# Designing an antibody against a Nosematidae thioltransferase

How can an antibody grip a surface where charged and oily groups lie side by side? The site on this thioltransferase mixes glutamates, lysines and an arginine with aromatic and aliphatic side chains. Covering nonpolar groups is generally favorable, but polar groups that lose their water need new partners.

Target sequence: MCFKLNLKTKVQKNIMSKLQELINQKTTFILTMDKCSDTVKGLEILNNHKVDYISIKKEENPELVEDIIREYNFKYYPTIFINGEFIGGDKELNLYLNNK

Starting antibody Fv: VH: EVQLLESGGGLVQPGGSLRLSCAASGFEFRTYAMSWVRQAPGKGLEWVSSIGAYGIGTYYADSVKGRFTISRDNSKNTLYLQMNSLRAEDTAVYYCARAKTRGPRVSHDFGVWGQGTTVTVSS VL: QAVLTQPASLSASPGASASLTCTLRSGYDVDDYFIYWYQQKPGSPPQYLLRYYTDSIKQQGSGVPSRFSGSKDASANAGILLISGLQSEDEADYYCMIEDEDDAVFGGGTKLTVL

Structure prediction before any mutation:
Amino acid sequence: MCFKLNLKTKVQKNIMSKLQELINQKTTFILTMDKCSDTVKGLEILNNHKVDYISIKKEENPELVEDIIREYNFKYYPTIFINGEFIGGDKELNLYLNNK
Amino acid sequence: EVQLLESGGGLVQPGGSLRLSCAASGFEFRTYAMSWVRQAPGKGLEWVSSIGAYGIGTYYADSVKGRFTISRDNSKNTLYLQMNSLRAEDTAVYYCARAKTRGPRVSHDFGVWGQGTTVTVSS
Amino acid sequence: QAVLTQPASLSASPGASASLTCTLRSGYDVDDYFIYWYQQKPGSPPQYLLRYYTDSIKQQGSGVPSRFSGSKDASANAGILLISGLQSEDEADYYCMIEDEDDAVFGGGTKLTVL
């Protein structure tokens, strides 16, 4: 009984959260908020540095939002990951790309 | 083993200066935000200053703004606090603390603490 | 006009539960903040215990027993640290903290005595 539950738990652990999938795939993405000037700044920084990224709306992805807040204590937008690494917002992105 | 070791405390007269150091080991220093938290004798904890990973962003309590400067040298795995214009109320044990969470942005989930270094400001 | 107010002391018996409160000043809404909790034993640096935002958004510190838990009382505008099954080693000072933008703000601390 506990062995079957453990096997089910291991199988369920193979069903990764959206955040874990994005990290494991080393995805570059920006989590955007509607009507947010800092989101616009983040997009401009990415575009000016010719970084390939996907854009994900917070309003459409509540579980991803919760996972990011839980893991990183970061509830601000934009939220930016580069190659699966948590960067922060547009301010942190600018400093990271200019010091990389 | 993750370790933080503060040094540079001592006795100083009001108006004087001290530079505290925090030697870090056992982790990838540059990827964590670092902070100073102080505790006056018999009193509670008071956050003093934080610096982001990769040196991104510095932040100060109002009580120390303009007098204290936080910095880090990632090549030496060392955090610094330059304390100028010291006052009697700056007397405290100063703790170096590392965020539990990795990342460029400051985080105040102080998951690792040093043993502290004592600063005494007295005539 | 402290931002965070904690009672100075609290006593409880071994095996009982202690509920430590951290009240935010008017103008702060407890529902908007992570409430961080730290333990400090005499002669030692503080230790991170946990942070609590909601029941689904919370984090336990490494090695911190599950008998330590966080919650909120919105009607009192307060964060709560619950320590169940009190043990003598739980006797310590307990500090709450919030992040106010990029600043960390500590409460004054509660000395918990286990009698």
């Amino acid at each position: 009984m506990c062995f079957k539950l453990n096997l089910k738990t291991k199988v369920q652990k193979n069903i990764m959260s959206k955040l874990q999938e994005l990290i494991n795939q080393k995805t570059t993405f920006i989590l955007t908020m509607d009507k947010c000037s800092d989101t616009v700044k983040g997009l401009e920084i990415l575009n000016n540095h010719k970084v390939d990224y996907i854009s994900i709306k917070k309003e459409e992805n509540p579980e991803l939002v919760e996972d990011i807040i839980r893991e990183y204590n970061f509830k601000y937008y934009p939220t930016i990951f580069i190659n699966g690494e948590f960067i922060g917002g547009d301010k942190e992105l600018n400093l990271y790309l200019n010091n990389k | 083993e993750v370790q933080l070791l503060e040094s540079g405390g001592g006795l100083v007269q009001p108006g004087g200066s001290l530079r505290l150091s925090c030697a870090a080991s056992g982790f990838e220093f540059r990827t964590y935000a670092m902070s100073w938290v102080r505790q006056a004798p018999g009193k509670g904890l008071e956050w003093v200053s934080s610096i982001g990973a990769y040196g991104i962003g510095t932040y100060y309590a109002d009580s120390v703004k303009g007098r204290f400067t936080i910095s880090r040298d990632n090549s030496k795995n060392t955090l610094y606090l330059q304390m100028n214009s010291l006052r009697a109320e700056d007397t405290a044990v100063y703790y170096c603390a590392r965020a539990k969470t990795r990342g460029p942005r400051v985080s105040h989930d102080f998951g690792v603490w040093g043993q502290g270094t004592t600063v005494t400001v007295s005539s | 006009q402290a931002v965070l107010t904690q009672p100075a002391s609290l006593s409880a018996s071994p095996g009982a539960s202690a509920s430590l409160t951290c009240t935010l000043r008017s103008g702060y809404d407890v529902d908007d903040y992570f409430i961080y909790w730290y333990q400090q034993k005499p002669g030692s640096p503080p230790q991170y215990l946990l942070r609590y935002y909601t029941d689904s958004i919370k984090q336990q510190g490494s090695g911190v027993p599950s008998r330590f838990s966080g919650s909120k009382d919105a009607s009192a505008n307060a964060g709560i640290l619950l320590i169940s099954g009190l043990q003598s080693e739980d006797e310590a000072d307990y500090y709450c903290m919030i992040e106010d933008e990029d600043d960390a703000v500590f409460g004054g601390g509660t000395k918990l005595t286990v009698l």

Every structure and binding outcome here is computed, not measured. Numbering is sequential along each chain. Binder residues carry VH or VL, and unprefixed residues belong to the target. Each step edits the baseline, the best design so far.

## Step 1

Q: What does VL I57K+K58T do to the predicted strength of the complex?

A: It weakens it. VL I57 rests against E66, I69 and R70, while VL K58 only grazes R70. Losing the isoleucine's packing may matter, but the variant cannot be placed reliably.

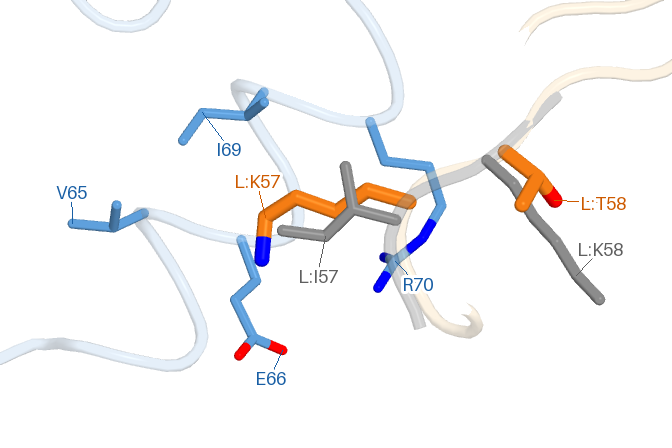
VL I57K+K58T laid onto the baseline pose near E66, I69 and R70, with old side chains gray, new ones orange and target residues blue. Here and below, any dashes link polar atoms that lie close in one sampled model; the text counts only contacts that most of the models share.

## Step 2

Q: If VH Y54A+Y59F and VL F34K were made, would predicted binding suffer?

A: Yes, it would. The two VH tyrosines only brush E85 and K91, whereas VL F34 lies against I69 and N73. Lysine may replace that ring poorly, though no dependable pose confirms this.

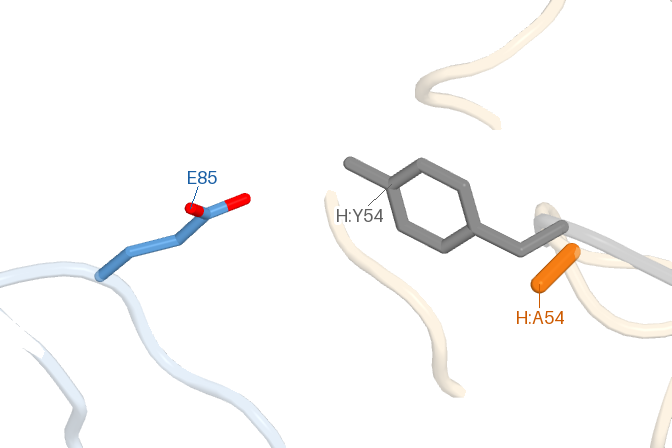
VH Y54A laid onto the baseline pose beside E85.

## Step 3

Q: Would one expect VH P104Y+R105Y with VL I57Y to bind less well than the baseline?

A: Yes, weaker binding is expected. Tyrosines replace VH P104 against I87, VL I57 against the helix bearing I69, and VH R105, which meets F74 and forms a salt bridge with E92. Their own contacts are uncertain.

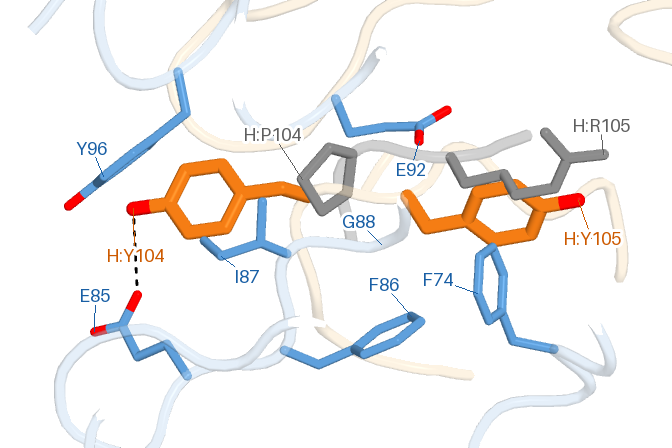
VH P104Y+R105Y with F74, F86, I87 and E92.

## Step 4

Q: What do VH Y59W and VL S56N+I57P do to the modelled complex?

A: They weaken it. VH Y59 scarcely reaches the target, but the VL S56 backbone hydrogen-bonds to R70. A neighboring proline could distort that stretch of CDR-L2, although the new geometry is unresolved.

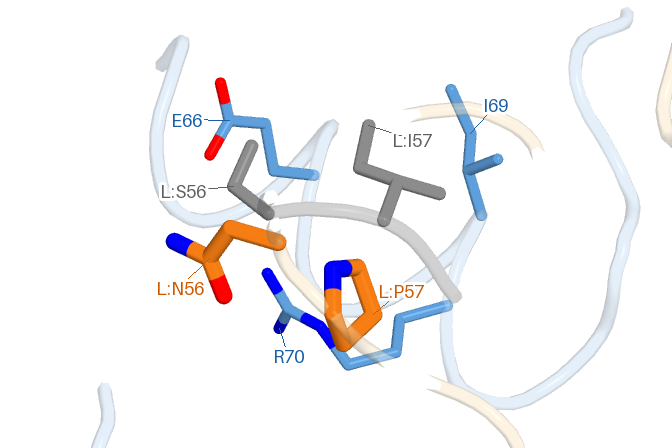
VL S56N+I57P laid onto the baseline pose near E66, I69 and R70.

## Step 5

Q: If VH Y54F+I56L+G103E were made, would computed binding suffer?

A: Yes, it would. VH I56 packs against E92 and L95, while VH Y54 and VH G103 skim E85 and F86. Adding glutamate near acidic residues may be unfavorable, but there is no trustworthy pose to check.

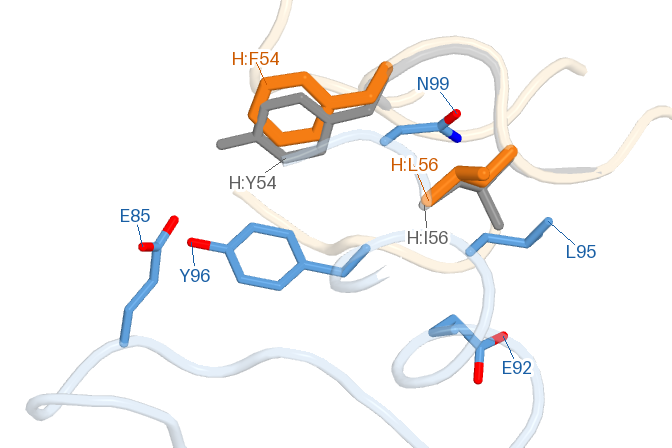
VH Y54F+I56L laid onto the baseline pose near E85, E92 and L95.

## Step 6

Q: Would VL F34V+I57Y be expected to bind less well than the baseline?

A: Yes, weaker binding is predicted. Both original side chains touch I69. Shrinking one and enlarging the other may spoil their fit, though the variant's placement is uncertain.

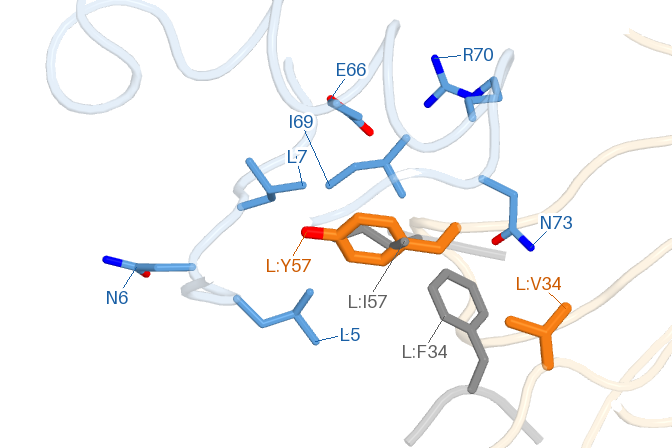
VL F34V+I57Y with E66, I69, R70 and N73.

## Step 7

Q: What does VL F34Y+R51H+E99Q do to predicted affinity?

A: It lowers it. In the baseline, VL F34 packs against N73, VL E99 hydrogen-bonds to it, and framework residue VL R51 bonds to the R70 backbone. Without a reliable new pose, the cause stays open.

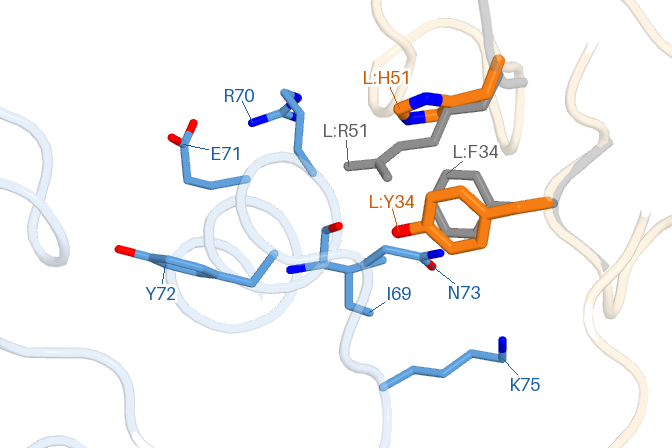
VL F34Y+R51H laid onto the baseline pose near I69, R70 and N73.

## Step 8

Q: If VH Y59W and VL R51K+I57L were made, would modelled binding suffer?

A: Yes, it would. The VL edits preserve charge and hydrophobicity but alter reach and shape beside R70. The new contacts are too uncertain to explain the loss.

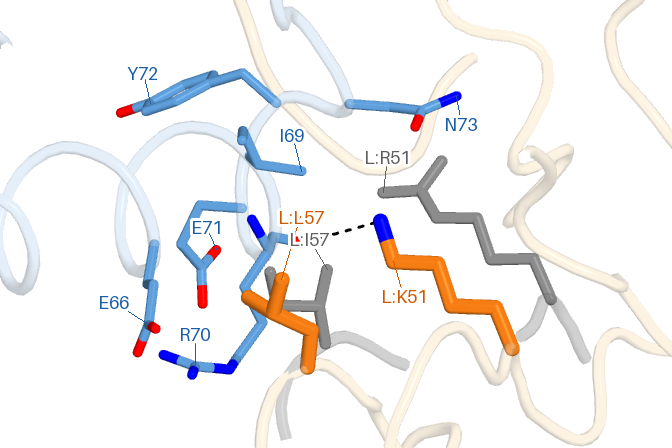
VL R51K+I57L with E66, I69 and R70.

## Step 9

Q: What do VH Y59L+R105Y and VL Y36S do to the predicted strength of the complex?

A: They strengthen it greatly, and this becomes the baseline. In CDR-H3, VH Y105 gives up the E92 salt bridge, keeps packing against F74 and E92, and adds F86 contact and a backbone-to-backbone hydrogen bond with I87. Neither VH L59 nor VL S36 holds a steady contact, and N73 loses its bonds to VL Y36 and VL E99. The new grip on the target's strand plausibly outweighs these losses, though no edit is isolated.

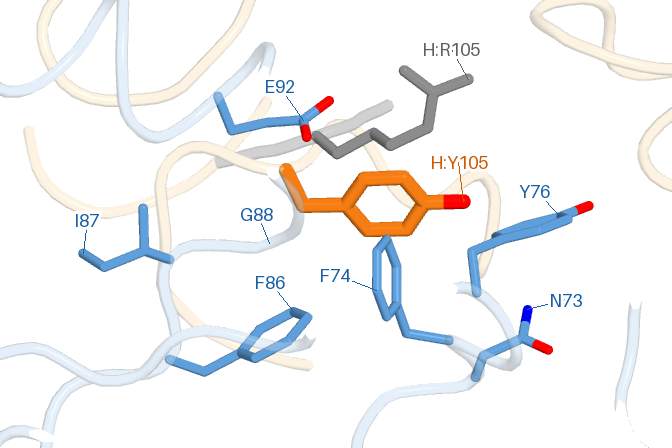
VH R105Y with F74, F86, I87 and E92.

## Step 10

Q: Would one expect VH P104I+Y105W with VL I57A to bind less well?

A: Yes, weaker binding is expected. VL A57 keeps R70 but loses E66 and I69. Yet VH I104 adds a backbone bond with F86 and VH W105 reaches N73, so the contacts give no clear explanation.

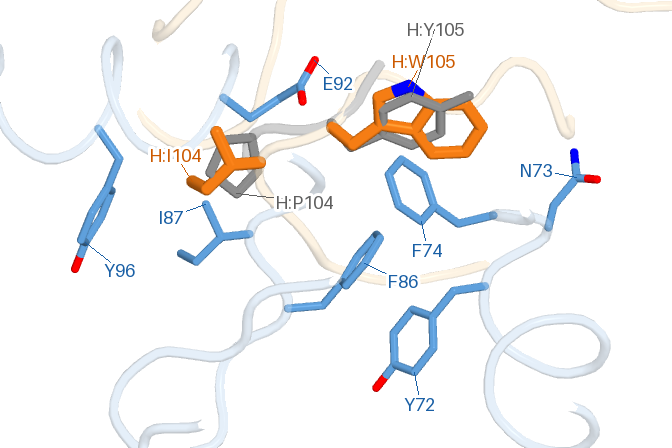
VH P104I+Y105W with N73, F74, F86 and I87.

## Step 11

Q: If VH T101Y+G103K and VL K58E were made, would predicted binding suffer?

A: Yes, severely. VH T101 sits against Y72, while the other two positions make only glancing contact. Larger side chains may crowd CDR-H3, but the variant has no settled pose.

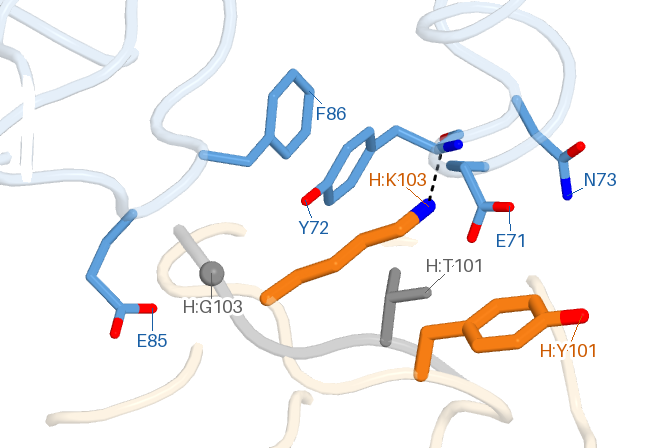
VH T101Y+G103K with Y72, E85 and F86.

## Step 12

Q: What does VH Y105W+G111D do to the modelled complex?

A: It strengthens it, and both edits carry forward. VH W105 keeps the tyrosine's contacts and adds N73. VH D109 gains a hydrogen bond to N73 and VL Y53 meets I69, while VL R51 releases the R70 backbone. The larger ring may fill the site better, though VH D111, without steady target contact, could help indirectly.

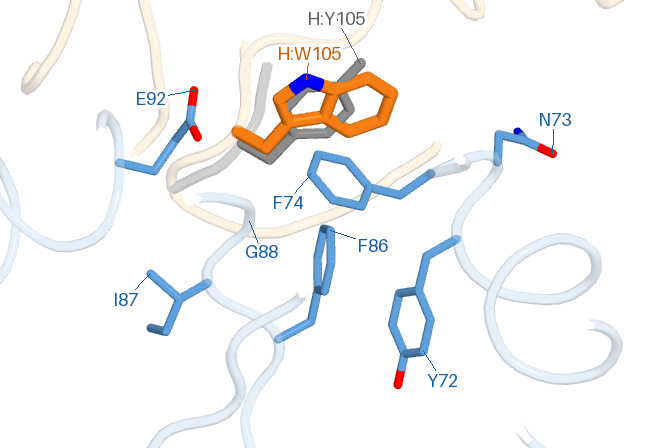
VH Y105W with N73, F74, F86, I87 and E92.

## Step 13

Q: Would VH T101I+W105R+D109G be expected to bind less well than the baseline?

A: Yes, much weaker binding is predicted. The edits remove the threonine against Y72 and F86, the ring against F74 and F86, and the aspartate bonded to N73. What replaces those contacts is unclear.

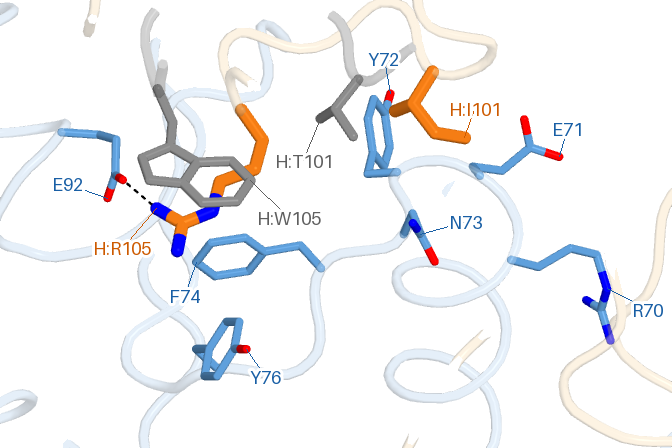
VH T101I+W105R with Y72, N73, F74 and E92.

## Step 14

Q: If VH R102M+W105K and VL S56Y were made, would computed binding suffer?

A: Yes, greatly. VH K105 keeps the I87 bond and pairs with E92, but loses N73. VL Y56 loses serine's hydrogen bond to E66, and VH 102 still just brushes F86. Other contacts with N73, K75 and Y96 also go, and the salt bridge apparently cannot compensate.

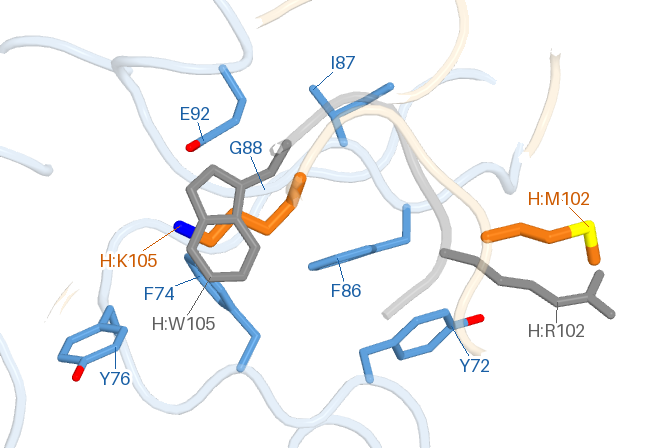
VH R102M+W105K with F74, F86, I87 and E92.

## Step 15

Q: What do VH R102T and VL S56Y+D102S do to predicted affinity?

A: They lower it sharply. The E66 hydrogen bond disappears again, as does the salt bridge from VL D102 to K91, suggesting that these polar contacts matter. VH 102 remains marginal, though losing its arginine could act indirectly.

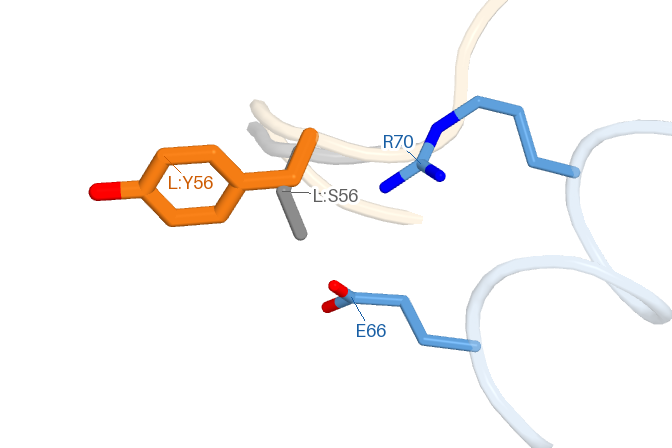
VL S56Y with E66 and R70.

## Step 16

Q: Would one expect VH I56V with VL S36Y+I57A to bind less well?

A: No, better binding is expected, and this becomes the baseline. The restored VL Y36 hydrogen-bonds to N73 as VH D109 lets go. VH V56 keeps only L95, and VL A57 keeps I69 and R70. VL S56 now packs against E66, and VL R51 bonds to the backbones of R70 and E71. Smaller side chains may let these polar groups settle into place.

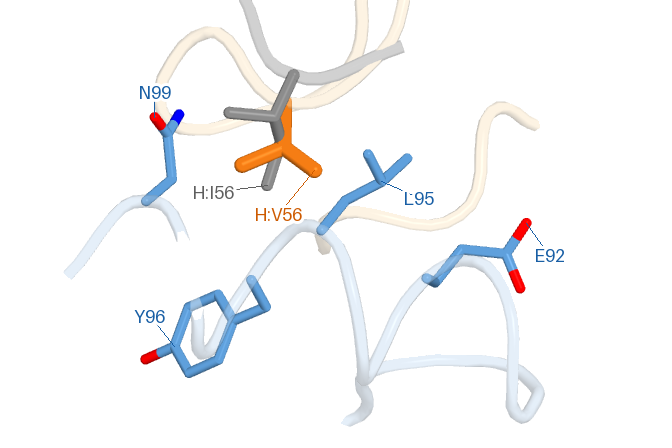
VH I56V with L95, Y96 and N99.

## Step 17

Q: If VH V56I+T101V and VL A57I were made, would predicted binding suffer?

A: Yes, greatly. VH I56 still touches L95 and VL I57 regains E66, but VH V101 loses F86 and the N73 hydrogen bond. Also lost are the bonds from VH W105 to I87 and VL R51 to E71, and VH P104's contact with Y96. Valine resembles threonine without its hydroxyl, which implicates that group, though the restored isoleucines may contribute.

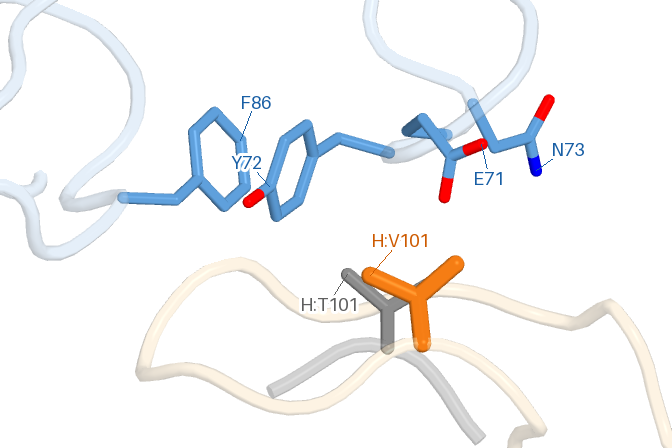
VH T101V with Y72, N73 and F86.

## What this target wants

The best design comes from step 16 and carries VH I56V+Y59L+R105W+G111D and VL I57A. Its interface is confidently modelled, and its predicted binding is far better than the start's.

Final sequence: VH: EVQLLESGGGLVQPGGSLRLSCAASGFEFRTYAMSWVRQAPGKGLEWVSSIGAYGVGTLYADSVKGRFTISRDNSKNTLYLQMNSLRAEDTAVYYCARAKTRGPWVSHDFDVWGQGTTVTVSS VL: QAVLTQPASLSASPGASASLTCTLRSGYDVDDYFIYWYQQKPGSPPQYLLRYYTDSAKQQGSGVPSRFSGSKDASANAGILLISGLQSEDEADYYCMIEDEDDAVFGGGTKLTVL

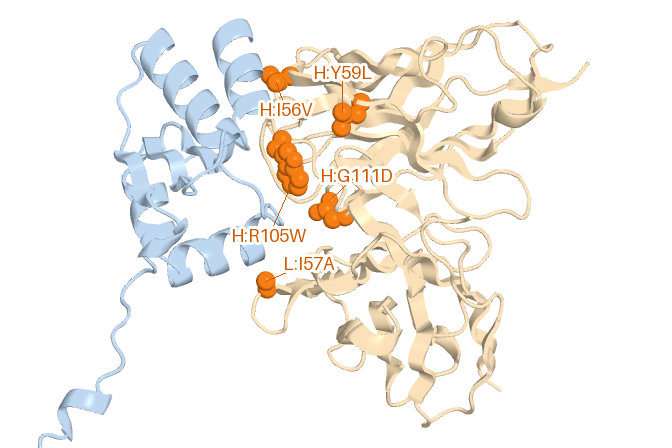
The final complex, with the target pale blue, the binder pale orange and side chains that differ from the start as orange spheres.

The predictions favor an aromatic residue at VH 105, with tryptophan covering N73, F74, F86 and E92 while its backbone bonds to I87. Beside it, they favor VH P104 against I87 and Y96, and the small, polar VH T101 against Y72 and N73. Compact nonpolar side chains suffice at VH 56 and VL 57.

Around this core, they favor the rings of VL F34 and VL Y53 against I69, along with matched polar partners: VL Y36 for N73, VL R51 for the R70 and E71 backbones, VL S56 for E66, VL D102 for K91 and VH Y54 for E85.

They disfavor variants that return a positive charge to VH 105, replace VH T101 or put tyrosine at VL 56 or VL 57. All these preferences come from grouped edits, and context matters: VH R105Y, VH Y105W and VL I57A each appear in both a predicted gain and a predicted loss.